User: The target is the DUF1883 domain-containing protein from Salipaludibacillus.

Target sequence: MKYKVIQKFLDYGAMVSVELNRQAYVLLLDPKNYEKFKKGEHYKSYGGLARSSPYKISVPSTGTWFIVFHLGKDEGNLKYKIYFL

Starting minibinder: MREELKKEIKEILKKYLSPDEVKSMMKFVDRLSDKELEEFFKELYEIYKKAKDEIDFEKGLFYLKKKFPKALKGMGKVFVLVAEGEIN

The predicted pose of the binder on its target:
Amino acid sequence: MKYKVIQKFLDYGAMVSVELNRQAYVLLLDPKNYEKFKKGEHYKSYGGLARSSPYKISVPSTGTWFIVFHLGKDEGNLKYKIYFL
Amino acid sequence: MREELKKEIKEILKKYLSPDEVKSMMKFVDRLSDKELEEFFKELYEIYKKAKDEIDFEKGLFYLKKKFPKALKGMGKVFVLVAEGEIN
């Protein structure tokens, strides 16, 4: 499965806002769950299927986070811009 | 001296942060007194020298900013472009 990932150190209560040109999954994972995501194991994430833009996720705790974008089983092109508040 | 320090801070920040993130950080820096600016630069330089990657730098910067609560408290809420890309 094709995906893109951005790694950032984020503050509790920060807002991740993503502009998308189409429907896509936008996930926010801690390091433990990102490792599980990469392995195809069961993982927990914030976010999900973004049906509209902008799509926003609040950061639940201060620390290192991974923002993952993918189309699931869909084909096509995704363009994204990531904003933080 | 103030302008020289600001220039050096900006160059360090550019190595790890997006252009919009640098602009936001320079607004914070502009809120520092001359004494605070010297302290901030000294600590930022140590963070920069020791950082192994972007996360090390970002973490260090996060905690450094908290040492200057008056300047931090006056910052507004503005969305900052961090990254962009595509999947084909």

Reply: All structures and binding outcomes here are computed predictions, not measurements.

User: Could E21->Q with G85->F give the binder a tighter hold on the target?

Reply: No, a far looser hold is predicted. Binder E21 forms a salt bridge with target K8, and G85, in the binder's strand, pairs its backbone with target Y80. The variant has no reliable docked position. Glutamine removes the charge and phenylalanine may crowd the paired strands, so either could be responsible.

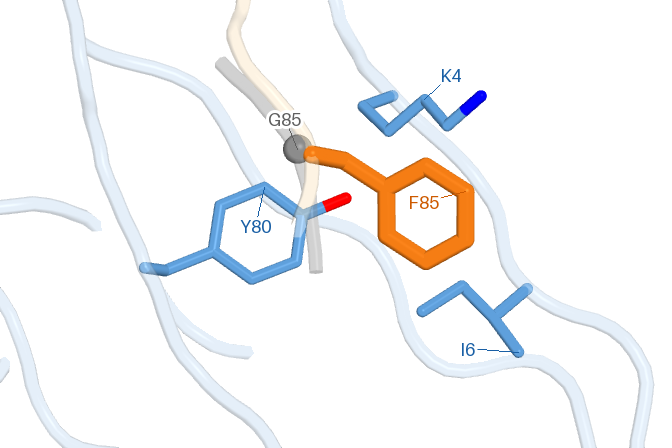
G85->F beside target K4, I6 and Y80, with the old side chain gray, the new one orange and target residues blue. Here and below, any dashes link polar atoms that lie close in one sampled model; the text counts only contacts that most of the models share.

User: True or false: F62->D, V78->I and G85->L would cost the starting design some binding.

Reply: True, much of the predicted binding is lost. Binder F62, in the fourth helix, rests against target F9, D11 and T62, while V78 only grazes the target. No dependable complex emerges. Aspartate may be repelled by target D11, and leucine again puts bulk at binder position 85.

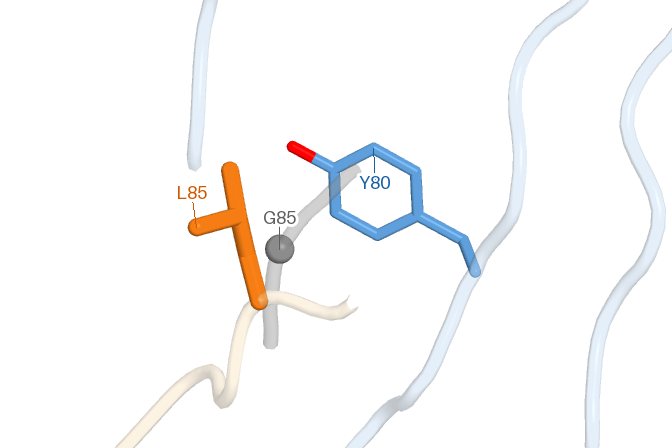
G85->L beside target Y80.

User: Are F62->R, Y63->E and V80->A likely to make the binder stickier?

Reply: No, it is predicted to be far less sticky, with no settled placement. Two aromatic rings near target F9 give way to charges, plausibly a poor match for that ring. Binder V80 bonds to target F84 through its backbone, which alanine could also do, though it favors strands less.

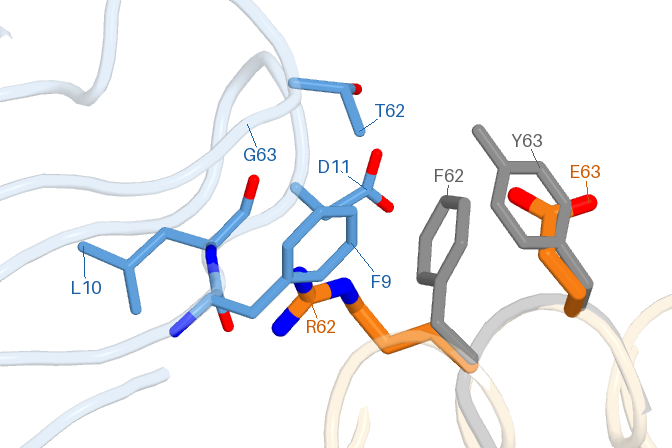
F62->R and Y63->E, overlaid on the earlier pose, near target F9, D11 and T62.

User: Is the variant with E58->K, V80->L and N88->E expected to keep, gain or lose binding?

Reply: It is expected to lose a great deal, and its position becomes uncertain. Binder E58, in the fourth helix, makes a salt bridge with target K8 and a hydrogen bond to the backbone of target F9. Lysine would put like charges together. The other changes affect residues that bond through their backbones, so their effects are harder to judge.

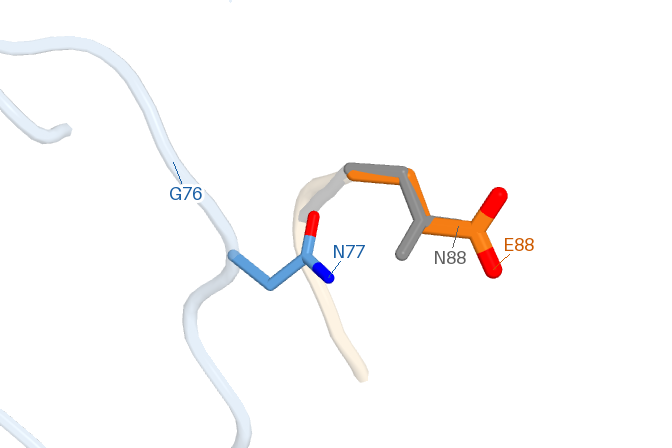
N88->E near target G76 and N77.

User: Could I55->Y with G85->D tighten the hold?

Reply: No, the modelled hold is looser, though the binder still docks. Binder I55 lies against target Q7, K8, F9 and T64, whereas tyrosine reaches only Q7. Binder D85 keeps the backbone pairing, packs against target Y80 and adds a salt bridge to target K4. Binder Y63 and K66 also pick up target F9 and D11, respectively. The poorer fit at position 55 may outweigh these additions.

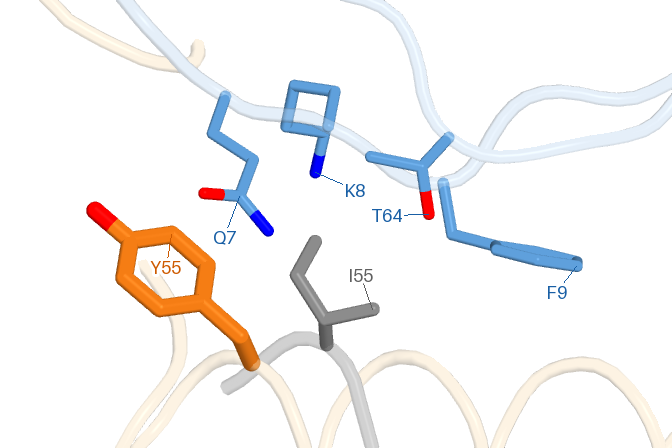
I55->Y near target Q7, K8, F9 and T64.

User: True or false: M25->L with E58->N would cost some binding.

Reply: True, the predicted loss is large, and no clear binding position remains. Binder M25 has no consistent contact with the target, so suspicion falls on asparagine, which is too short and uncharged to replace E58's salt bridge with target K8. Leucine could still disturb the binder's own fold.

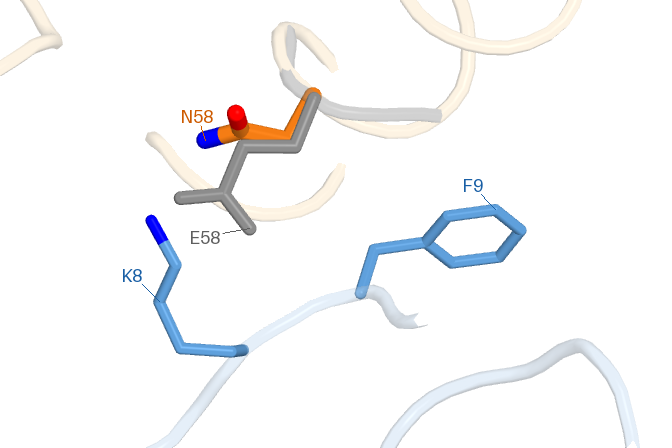
E58->N, overlaid on the earlier pose, near target K8 and F9.

User: Are E21->W, F62->Y and I87->L likely to make the binder stickier?

Reply: Yes, it is predicted to be stickier, and this becomes the best design so far. Binder W21 trades the salt bridge with target K8 for packing against target F84. Binder Y62 keeps the old ring's contacts. At the strand's end, binder L87 still meets target K2, Y3 and K4 and pairs with the L78 backbone, but leans on H70 instead of F69 and L78.

Elsewhere, binder A83 gains packing with target I82, I55 loses target F9, and E58 stops packing against target K8 while keeping the salt bridge. Tryptophan covering a nonpolar ring is a plausible benefit, but no single change can be credited.

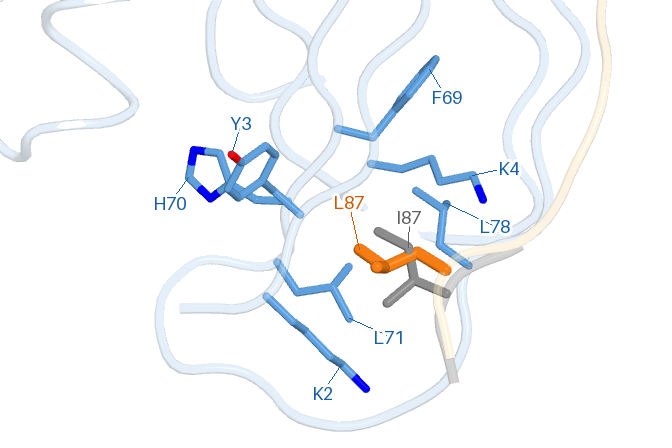
I87->L among target K2, Y3, K4, F69, H70 and L78.

User: Building on that design, would E58->Q, Y63->M and E84->T keep, gain or lose binding?

Reply: They are expected to lose much of it, leaving no trustworthy pose. Glutamine has E58's length without the charge that attracts target K8. Binder Y63 only brushes target F9, and E84 lies along target K81, where a short, neutral threonine may fit less well.

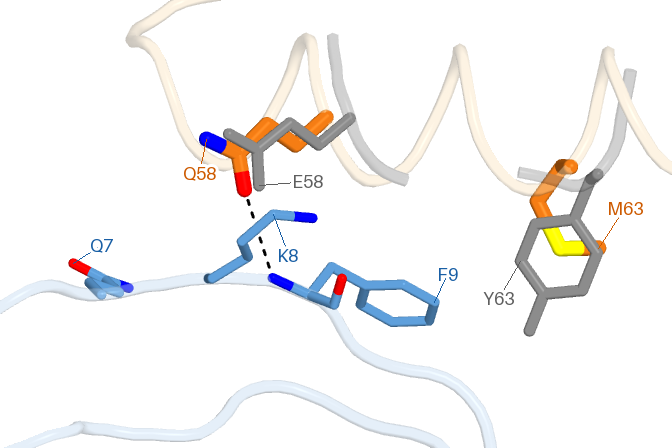
E58->Q and Y63->M near target Q7, K8 and F9.

User: Could E58->T, K77->L and A83->G give a tighter hold?

Reply: No, the computed hold is far looser, and the docking is unresolved. Besides E58's salt bridge, the variant alters binder K77, a loop residue resting on target L85, and A83, which pairs and packs with target I82. Glycine removes that side chain and may make the strand too flexible.

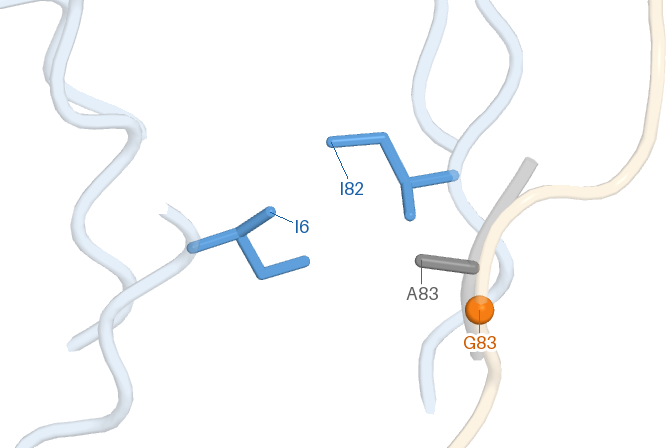
A83->G near target I6 and I82.

User: True or false: E58->A with L81->V would cost some binding.

Reply: True, predicted binding falls sharply, with no convincing complex. Alanine can make neither of E58's polar bonds. Binder L81 packs against target K81 and Y83, which the shorter valine may struggle to reach.

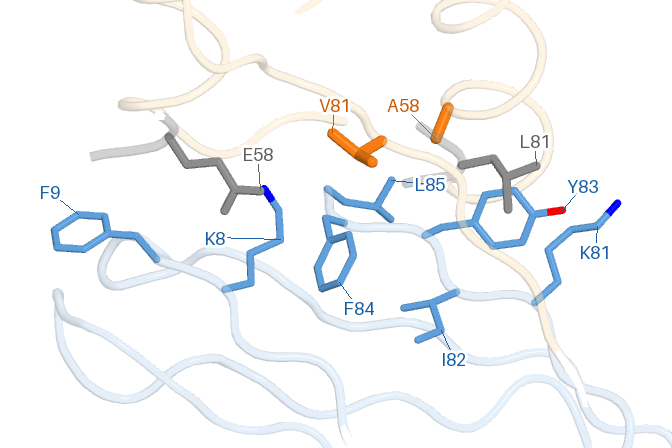
L81->V and E58->A with target K8, F9, K81 and Y83.

User: Are L81->K, A83->V and E84->D likely to make the binder stickier?

Reply: No, it comes out far less sticky in the prediction and finds no definite position. All three sit in the binder's strand. The new lysine would face target K81, aspartate shortens the side chain lying along that same residue, and valine may crowd target I82.

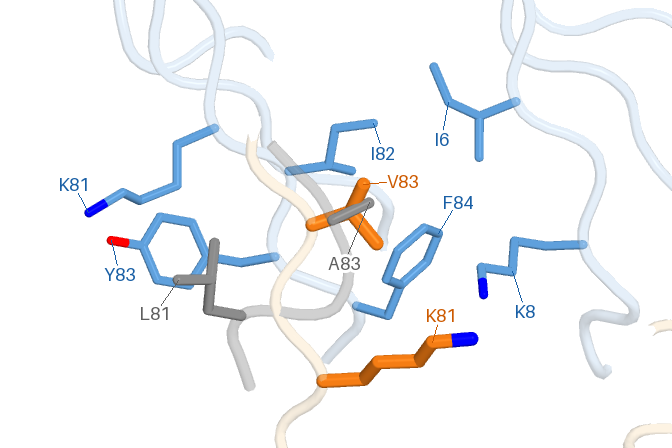
A83->V and L81->K near target I6, K81, I82 and Y83.

User: Is the variant with V78->A and F79->W expected to keep, gain or lose binding?

Reply: It is expected to gain binding and becomes the best design so far. In the loop before the binder's strand, F79 packs against target M15, S17, Y83 and L85. Tryptophan keeps these and extends to target K56 and F84. Binder A78, like the valine, only grazes target F84 and L85. The broader ring is the likelier cause, though the changes are not tested separately.

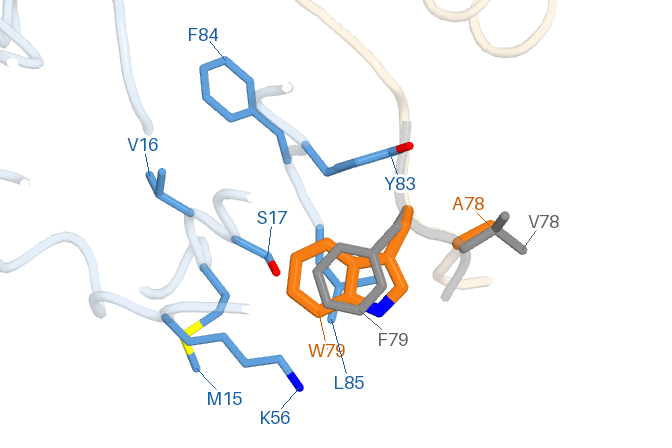
F79->W and V78->A with target M15, S17, K56, Y83, F84 and L85.

User: Could adding K59->L and L87->V to that design tighten the hold?

Reply: No, a much looser hold is predicted, without a reliable pose. Binder K59 lies against target F9, and branched leucine may not reproduce the fit of its long, flexible chain. Binder L87 now nestles among target K2, Y3, H70 and L78, a space valine may underfill.

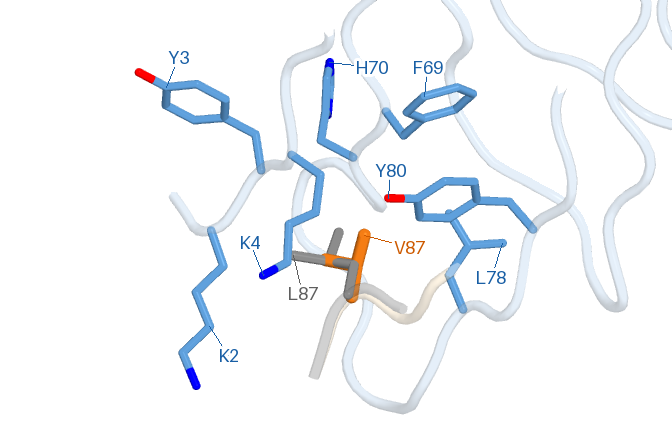
L87->V among target K2, Y3, H70 and L78.

User: True or false: W21->S, K59->W and E86->F would cost some binding.

Reply: True, the modelled loss is large, and the binder's placement is unclear. Serine removes the ring covering target F84, and tryptophan may be too bulky beside target F9. Binder E86 packs against target K79, so phenylalanine also removes a complementary charge there.

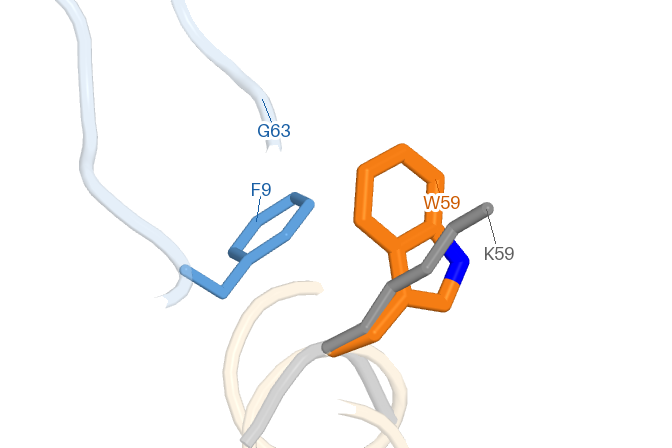
K59->W, overlaid on the earlier pose, near target F9 and G63.

User: Are I55->L and A78->P likely to make the binder stickier?

Reply: No, it is predicted to be far less sticky, although it still docks. Binder L55 keeps target Q7 and K8 and adds F9 and T64, while binder P78 skims the target just as alanine does. These contacts do not explain the loss. Proline might strain the loop that positions binder W79.

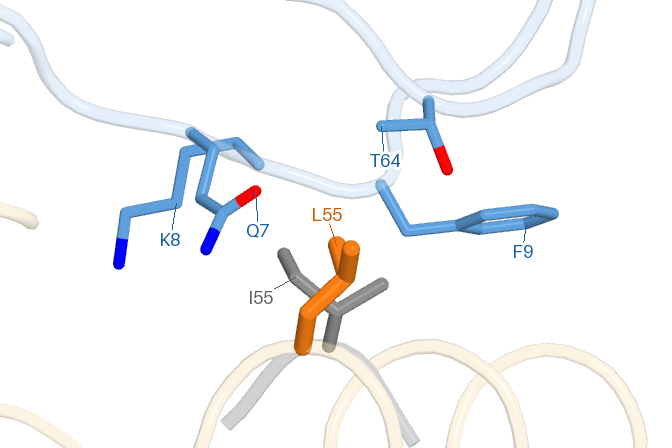
I55->L near target Q7, K8, F9 and T64.

User: Would K59->I, W79->D and E86->V keep, gain or lose binding?

Reply: They are expected to lose heavily, and no credible complex forms. Aspartate puts a small, charged group where binder W79 covers a broad, largely nonpolar patch. The other changes replace long side chains with branched ones against target F9 and K79, and may contribute too.

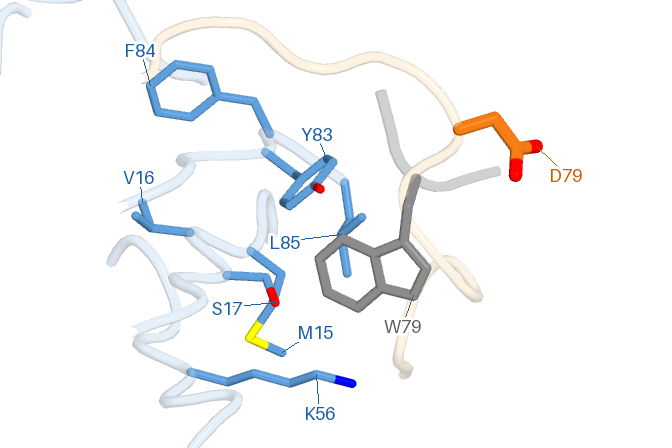
W79->D near target M15, S17, K56, Y83, F84 and L85.

User: Which design is best overall?

Reply: The one carrying E21->W, F62->Y, V78->A, F79->W and I87->L. It is predicted to bind far better than the start, with a confidently modelled interface in which binder Y62 also hydrogen-bonds to target D11.

Final sequence: MREELKKEIKEILKKYLSPDWVKSMMKFVDRLSDKELEEFFKELYEIYKKAKDEIDFEKGLYYLKKKFPKALKGMGKAWVLVAEGELN

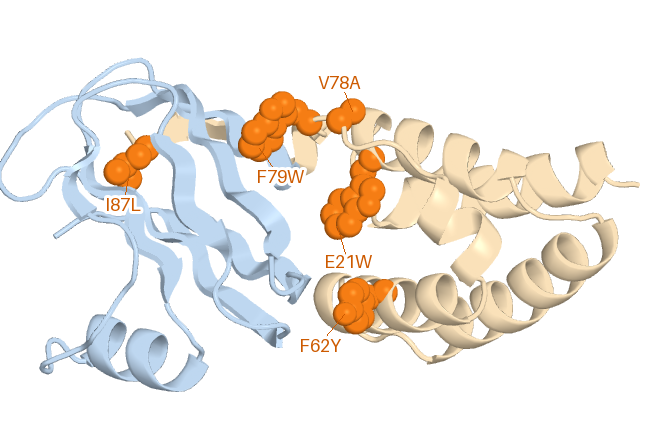
The final complex, with the target pale blue, the binder pale orange and side chains that differ from the start as orange spheres.

User: What does this target want from a binder?

Reply: The predictions favor a strand, binder positions 80 to 87, whose backbone pairs with target F84, I82, Y80 and L78. Along it, they favor leucine at 81 and 87, valine at 80 and 82, small residues at 83 and 85, and glutamates at 84 and 86 beside the target's lysines.

Around that strand, they favor aromatic rings: binder W79 over target M15, Y83 and L85, W21 against target F84, and Y62 by target F9 and D11. The fourth helix also supplies I55 against target Q7 and K8, K59 against target F9, and E58 for the salt bridge with target K8.

The predictions argue against replacing binder E58 or K59, putting charges at 62 or 79, bulky nonpolar residues at 85, and possibly proline at 78. Every variant combines changes, so these preferences are inferences, and extra contacts alone do not ensure better predicted binding.